Nanobody mutations against an Actinomycetes YgjP-like metallopeptidase domain-containing protein

The starting design is a 116-residue nanobody that sits across helices and neighbouring loops of this YgjP-like protein, using all three CDRs and part of its framework.

Target sequence: MPALISKWEQKLDLKVPRWSIRRMKTKWGSCNRETRHIWINVELAKKHPDCLEYILVHEMTHYLERNHGERFTTLMDGFMPDWRSRRDQLNDAPLAEEDWEQRRA

Starting nanobody: EVQLVESGGGLVQAGGSLRLSCAASGSISGTYITGWYRQAPGKQRVVVASIFSNGSTAYSNSVKGRFTISRDNAKNTVYLQMNSLKPEDTAVYYCWLIDYNLPDYWGQGTQVTVSS

Structure prediction before any mutation:
């Protein structure tokens, strides 16, 4: 994690001052915009590394945009042009059988 | 306010090359991403390549190894060198810029047509 975070901090010119890994039941990650804390689901270790990178960049993008509207997706396009492919790969085997679409970008 | 003007589009045979230019008018400072989207007939607009204010680049998988994005800061111009062009690269190419703190800006588009 530290090396991956440093890579994306340099590329995106954003700092991640706080981050943690934990088991999460309904989310792959989360971002508290006030504290700038990023949480990463431990279950991402079971997925292709591209999925972990996608979740990290997704949560870092919340530093710039709270909502999953057009600006968020435009930022993601610029940050990670293949982000939709990585998201689709992650969604093929969600944590729950239920609808992860409501929590994604 | 920033305005973006694309140029360099045209008709080219498959396997050929084109270089697109995007000139920005106005002063851009701070943290931003600029680059290129394309929209093929009847398709949704998709990102092709981006270049960050810090010089980092990113490419869609469909163009990696064939397209190169670059920037000339003295001219406020971003370039897309497109090599090994294929018919599926046919689209209107849009220059685009998004600042981390301001609304995004879009060019009017330039047509690229790749004949087989």
């Amino acid at each position: 994690m530290p090396a991956l975070i440093s890579k994306w901090e340099q590329k995106l010119d954003l700092k991640v001052p706080r981050w943690s890994i934990r088991r999460m039941k309904t989310k792959w990650g989360s971002c508290n915009r006030e504290t700038r804390h990023i949480w990463i689901n431990v279950e991402l270790a079971k997925k292709h590394p591209d999925c972990l990178e996608y979740i990290l960049v997704h949560e870092m993008t919340h530093y710039l945009e709270r909502n999953h509207g057009e600006r968020f997706t435009t930022l993601m396009d610029g940050f990670m042009p293949d982000w939709r492919s990585r998201r689709d790969q992650l969604n093929d085997a969600p944590l729950a059988e239920e609808d992860w679409e409501q929590r994604r970008a | 306010e920033v305005q973006l003007v694309e140029s360099g589009g045209g008709l080219v045979q498959a396997g050929g090359s084109l270089r697109l230019s995007c000139a920005a008018s106005g002063s851009i400072s701070g943290t931003y991403i600029t680059g290129w989207y394309r929209q093929a007939p009847g398709k949704q607009r998709v990102v092709v390549a981006s270049i960050f204010s810090n010089g980092s680049t990113a490419y869609s998988n469909s163009v990696k190894g064939r397209f190169t994005i670059s920037r000339d800061n003295a001219k406020n111009t971003v370039y897309l060198q497109m090599n090994s062009l294929k018919p599926e690269d046919t689209a209107v190419y849009y220059c685009w810029l998004i600042d981390y703190n301001l609304p995004d800006y879009w060019g009017q588009g330039t047509q690229v047509t790749v004949s087989s």

Numbering is sequential along each chain, not by an antibody scheme. Binder I33, F52, I98 and Y100 cover a hydrophobic patch formed by target L12, L14, L64, L75 and F79. Around it, CDR2 hydrogen bonds to the target backbone, the CDR3 backbone to target R71, and framework Y37 to target D77. Every structure and outcome here is a computed prediction, and no binding has been measured.

1. L102→E alters a CDR3 residue whose backbone hydrogen bonds to target R71. Predicted affinity falls sharply, and the starting design remains the incumbent, the best so far. The glutamate loses that bond and only grazes R71. Despite the complementary charge, it probably shifts the loop out of position.

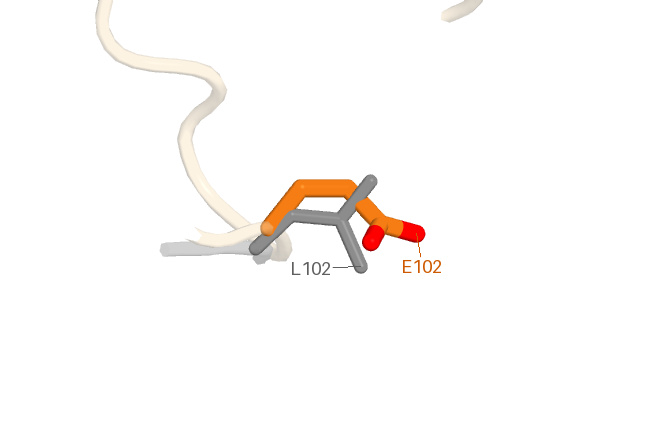
L102→E, with the old side chain gray and the new one orange; target residues, blue in close-ups, are too distant to appear here. These views use one predicted model apiece and draw its polar contacts as dashes; the text goes by what most predictions agree on, which may be fewer bonds.

2. F52→L + D99→E changes a CDR2 ring lying against target L12 and F79, and a CDR3 residue bonded through its backbone to target R71. This variant is a better predicted binder and becomes the incumbent. Both positions keep their contacts, and binder S56 gains a hydrogen bond to the backbone of target K11. The smaller leucine may let CDR2 settle more comfortably, though neither mutation is tested alone.

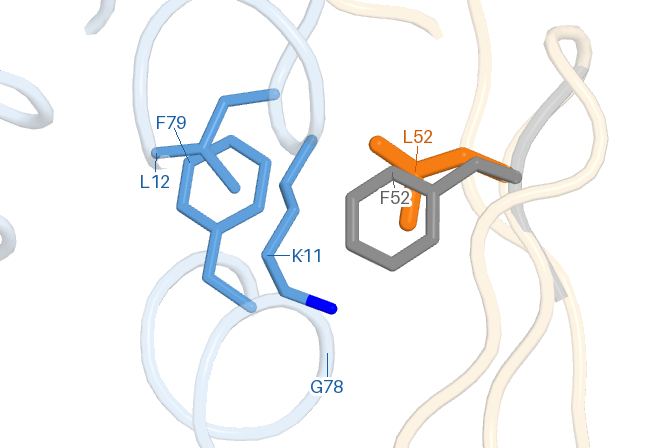
F52→L beside target K11, L12, G78 and F79.

3. W96→S + Y100→I replaces two CDR3 aromatics. W96 rests on target T74 and G78, while Y100 contacts target L14, L64 and F79 and hydrogen bonds to R71 and the L12 backbone. The result is a poorer predicted binder, which is dropped. S96 makes no lasting contact, and I100 keeps only its backbone bond to R71. Binder Y37 also loses its bond to target D77. A new salt bridge from binder D104 to R71 apparently cannot replace the aromatic packing.

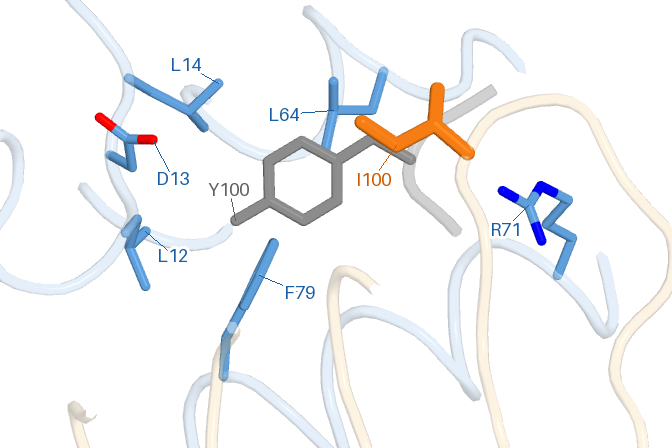
Y100→I with target L12, L14, L64, R71 and F79.

4. D104→S removes a CDR3 charge that only brushes target T74. Predicted affinity rises, and the mutation is carried forward. The serine has no stable contact with the target, so the contacts do not explain the gain.

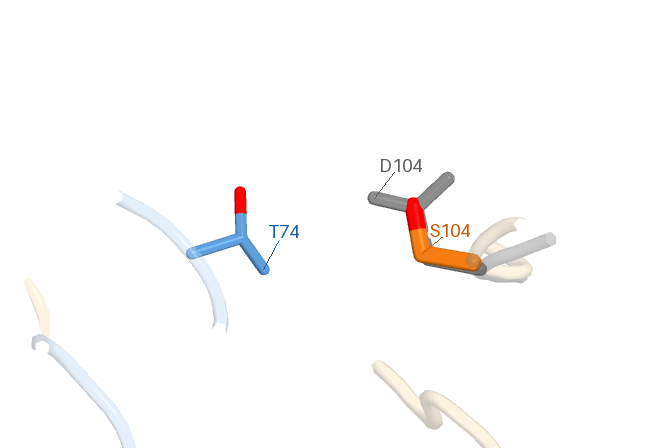
D104→S near target T74.

5. S56→V + E99→L puts hydrophobic side chains at two polar positions. S56 in CDR2 touches target K11 and hydrogen bonds to its backbone, while the E99 backbone bonds to target R71. Predicted affinity is about the same, so the incumbent stays. V56 loses the hydrogen bond but still touches K11, and L99 keeps the backbone bond, suggesting that neither original side chain is essential.

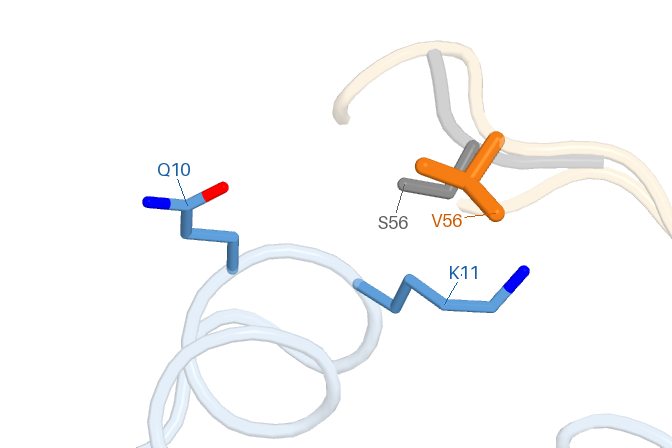
S56→V next to target Q10 and K11.

6. N54→Y + Y100→S changes a CDR2 asparagine bonded to the backbone of target Q10, along with the tyrosine seated against target L14, L64 and F79. This is a much poorer predicted binder and is discarded. Y54 trades its hydrogen bond for contact with target D13, and S100 hardly reaches even target R71. Either loss could be responsible.

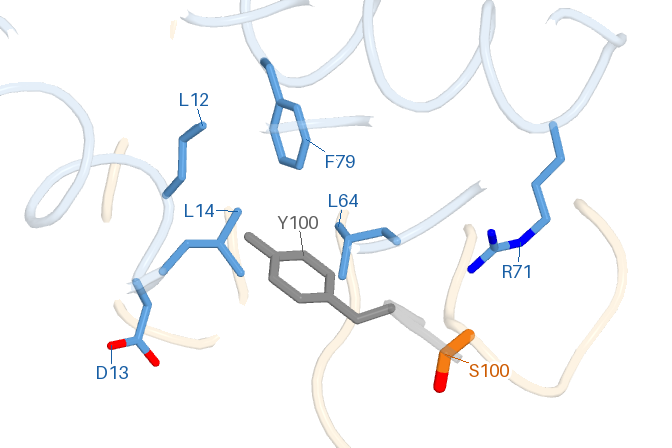
Y100→S among target L12, L14, L64, R71 and F79.

7. N54→Y now comes alone, replacing the same partner of the target Q10 backbone. Predicted affinity falls steeply, and the incumbent stands. The tyrosine again leans on target D13 without making the bond. This mutation is damaging by itself, probably because a short amide can meet the backbone at the helix end where a bulky ring cannot.

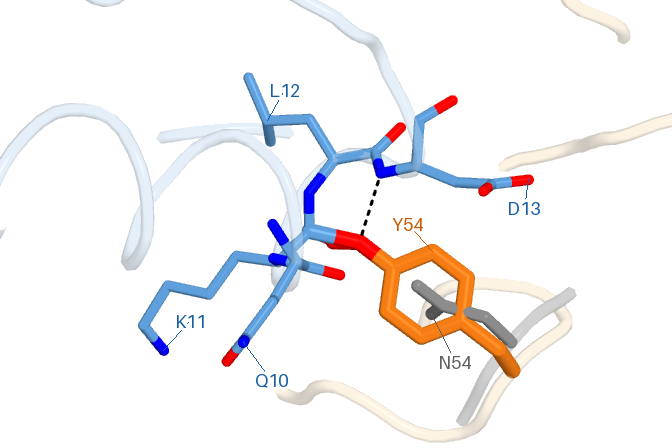
N54→Y alongside target Q10, K11, L12 and D13.

8. L52→R puts a charge where leucine nestles against target L12 and F79. The variant is a far poorer predicted binder and is not kept. Its placement on the target is too uncertain to read contacts from, but burying a charge against hydrophobic residues is a likely cost.

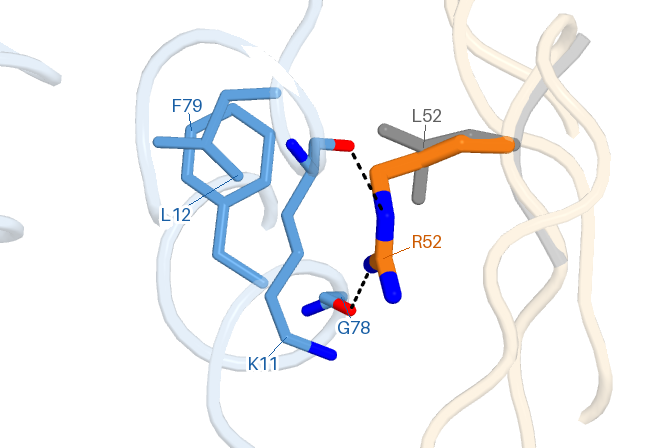
L52→R with target K11, L12, G78 and F79.

9. T31→K + L102→G changes a CDR1 threonine that skims target D13 and the leucine whose backbone bonds to target R71. Predicted affinity rises, making this the incumbent. K31 lies against D13, forming a salt bridge and a hydrogen bond to its backbone, and binder N54 now touches D13 too. G102 keeps the R71 bond that glutamate lost. The new charge pair is a plausible cause, although glycine's flexibility may also contribute.

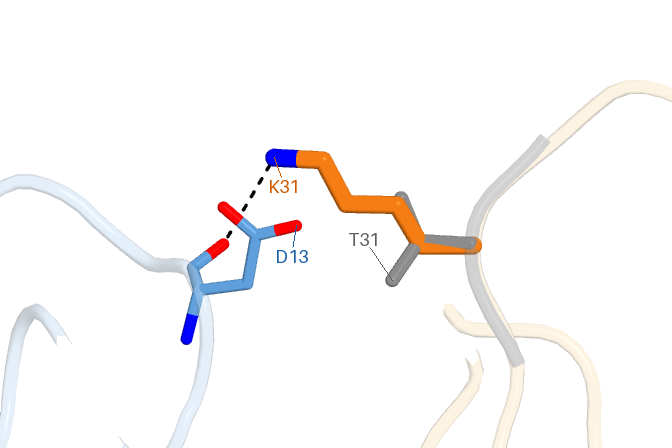
T31→K beside target D13.

10. I98→Y + Y100→L moves an aromatic ring within CDR3, where I98 contacts target T74 and L75, and Y100 spans target L14, L64 and F79. The pair gives a poorer predicted binder and is set aside. Y98 hydrogen bonds to target E65 and R71, but L100 touches only L64 and loses the bonds to target L12 and R71. The new polar contacts seem not to repay what position 100 gives up.

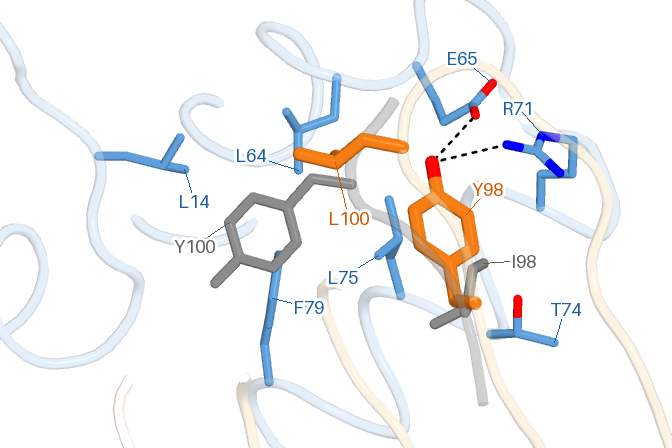
I98→Y + Y100→L amid target L14, L64, E65, R71, T74, L75 and F79.

11. S56→T + Y59→F makes conservative CDR2 changes to the serine bonded to target K11 and a tyrosine at the fringe of target P81. Predicted affinity holds level, and the incumbent is retained. T56 preserves the serine's contacts and F59 stays peripheral, which fits the lack of change.

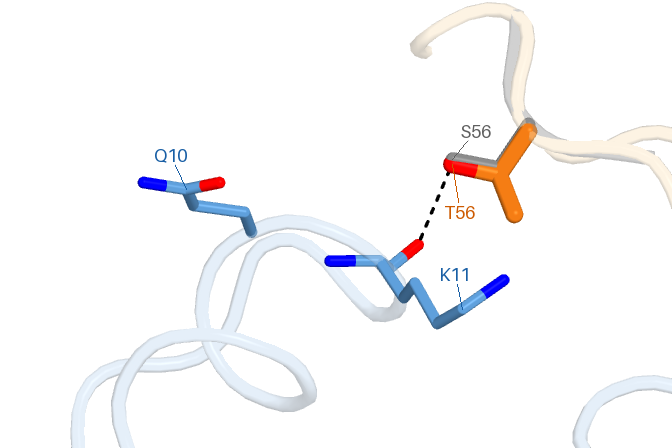
S56→T near target Q10 and K11.

12. I33→W + Y100→E enlarges a CDR1 residue touching target L75, G78 and F79, and puts an acid in the tyrosine's place against target L14, L64 and F79. A large fall in predicted affinity rules the variant out. W33 reaches L64, L75 and F79, but E100 retains only its backbone bond to target R71. Binder N54 and S56 also lose their bonds to target K11. A carboxylate probably suits this patch poorly, and the tryptophan may displace CDR2.

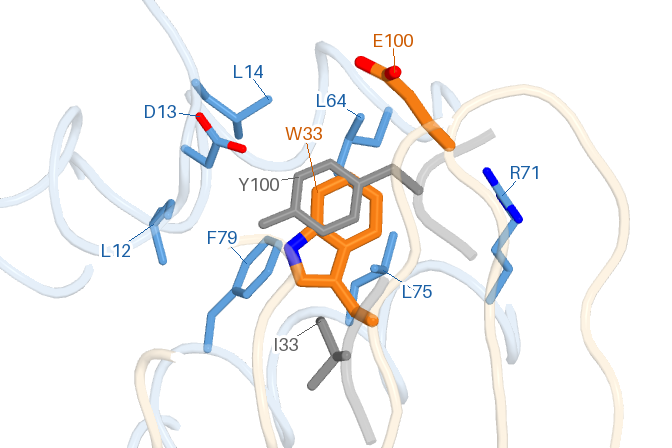
I33→W + Y100→E with target L12, L14, L64, R71, L75 and F79.

13. S56→A + N101→R replaces the serine bonded to target K11 and a CDR3 asparagine in faint contact with target L64 and R71. Predicted affinity falls, so neither is adopted. A56 loses its hydrogen bond, and R101 lands near target R33 and R36. Since variant 5 tolerates losing that bond, repulsion between the arginines is the likelier explanation.

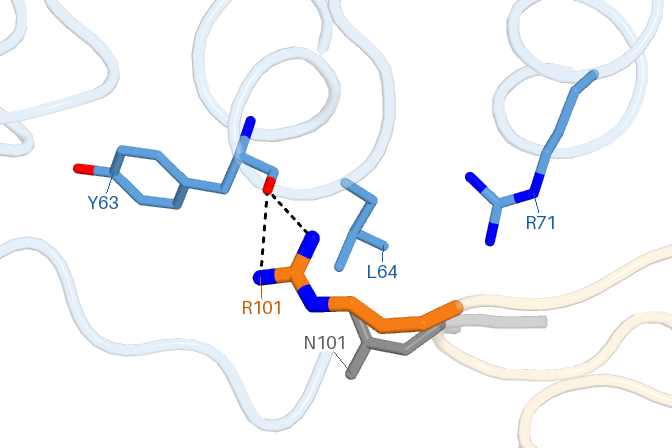
N101→R near target Y63, L64 and R71.

14. S56→R swaps the hydroxyl bonded to the target K11 backbone for a long, positive side chain. The variant is about as good a predicted binder as the incumbent, which stays. R56 lies against the like-charged K11 but hydrogen bonds to the backbone of target F79, and the two effects may cancel.

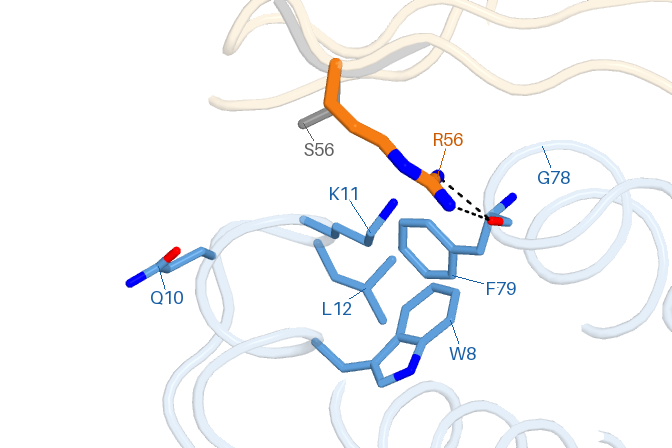
S56→R among target W8, Q10, K11, L12, G78 and F79.

15. I33→T puts a smaller, polar residue where isoleucine meets target L75, G78 and F79. This makes a poorer predicted binder, and isoleucine is kept. T33 touches only G78, and CDR2 contacts shift, with binder L52 leaving target L12. Hydrophobic bulk here appears both to cover the patch and to support the neighbouring loop.

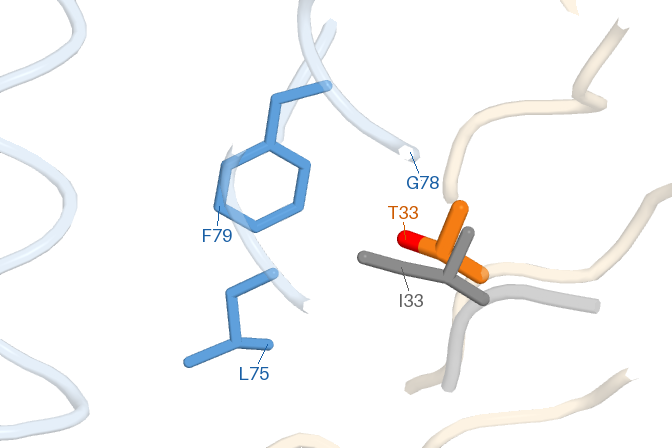
I33→T facing target L75, G78 and F79.

16. S56→V returns on its own, removing the hydroxyl that bonds to the target K11 backbone. Predicted affinity is essentially unchanged, as is the incumbent. Valine still rests against K11, while binder N54 loses touch with target D13. Neither that contact nor the serine's hydrogen bond seems to matter much.

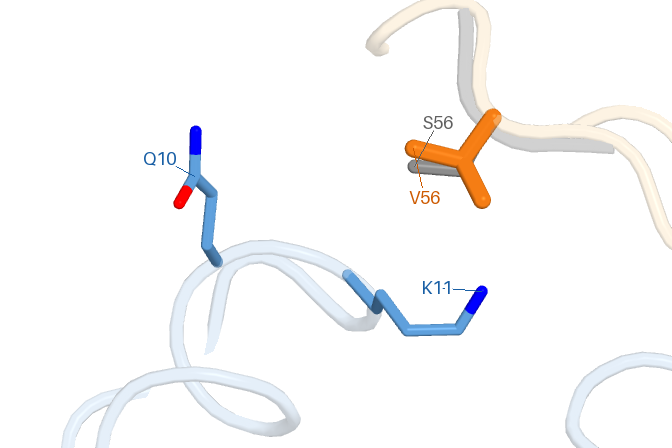
S56→V beside target Q10 and K11.

17. Y59→W + E99→R enlarges the residue skirting target P81 and reverses the charge of one whose backbone bonds to target R71. There is no clear change in predicted affinity, and the incumbent remains. W59 is still marginal and R99 keeps the bond. Position 99 probably accepts such different side chains because it acts through its main chain.

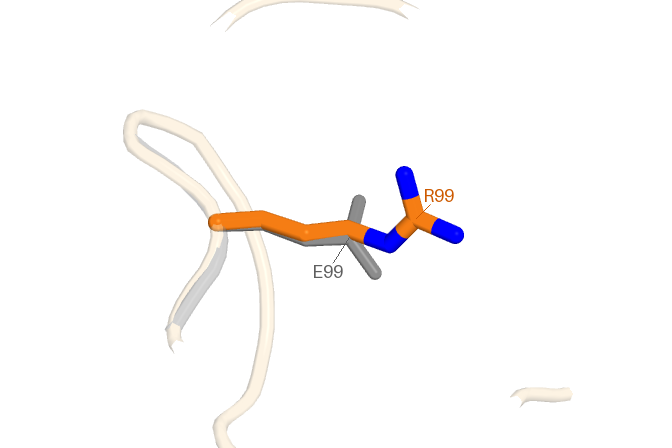
E99→R, with no target residue near enough to show.

18. S50→Y + S56→N changes two CDR2 serines, bonded to the backbones of target G78 and K11 respectively. The variant is a much poorer predicted binder and is rejected. Y50 presses on target D77 and G78 without the hydrogen bond, and binder W96 loses contact with G78. N56 keeps a bond to K11, though binder N54 loses its own. Given how tolerant position 56 is, crowding by Y50 is the likelier cause.

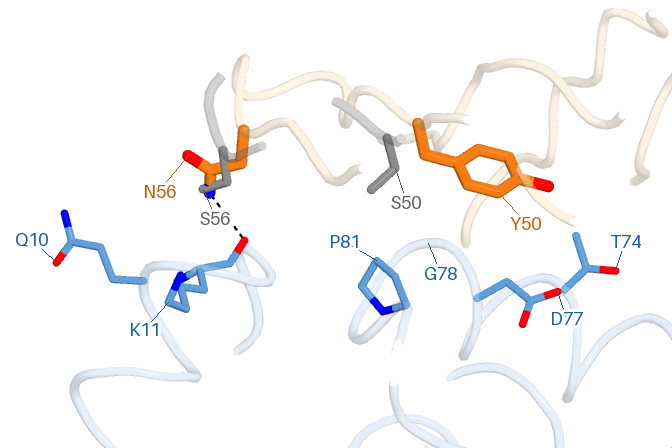
S50→Y + S56→N with target Q10, K11, T74, D77, G78 and P81.

The best design overall is variant 9, which carries T31→K + F52→L + D99→E + L102→G + D104→S. It is a far better predicted binder than the start, with a confidently modelled interface.

Final nanobody: EVQLVESGGGLVQAGGSLRLSCAASGSISGKYITGWYRQAPGKQRVVVASILSNGSTAYSNSVKGRFTISRDNAKNTVYLQMNSLKPEDTAVYYCWLIEYNGPSYWGQGTQVTVSS

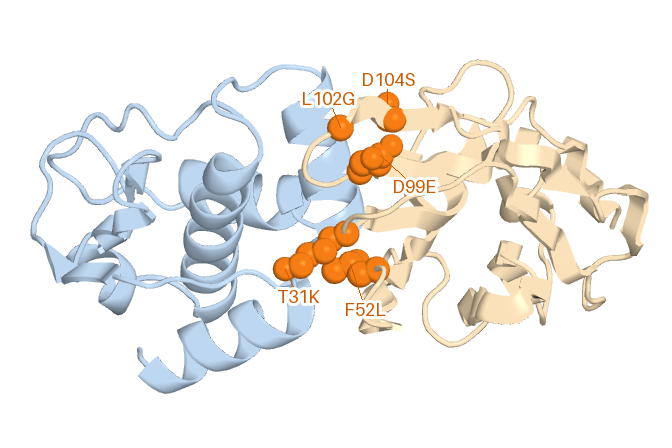
The final complex, with the target pale blue, the binder pale orange and the side chains that differ from the start as orange spheres.

The predictions favor a binder that covers the target's hydrophobic patch with aliphatic side chains at 33, 52 and 98 and aromatics at 96 and 100. Tyrosine at 100 combines packing with a hydrogen bond to the target L12 backbone. Every variant replacing it has lower predicted affinity, though each also carries a second mutation.

Around that core, they favor small polar residues at binder 50 and 54 to meet the target backbone, and a CDR3 backbone that stays bonded to target R71. Lysine at 31, opposite target D13, is favored together with glycine at 102, as is serine over aspartate at 104. Binder positions 56, 59 and 99 are permissive. The changes to avoid are charge in the hydrophobic patch, a small polar residue at 33, bulky rings at 54 and probably 50, glutamate at 102, and probably a positive charge at 101 near the target's arginines.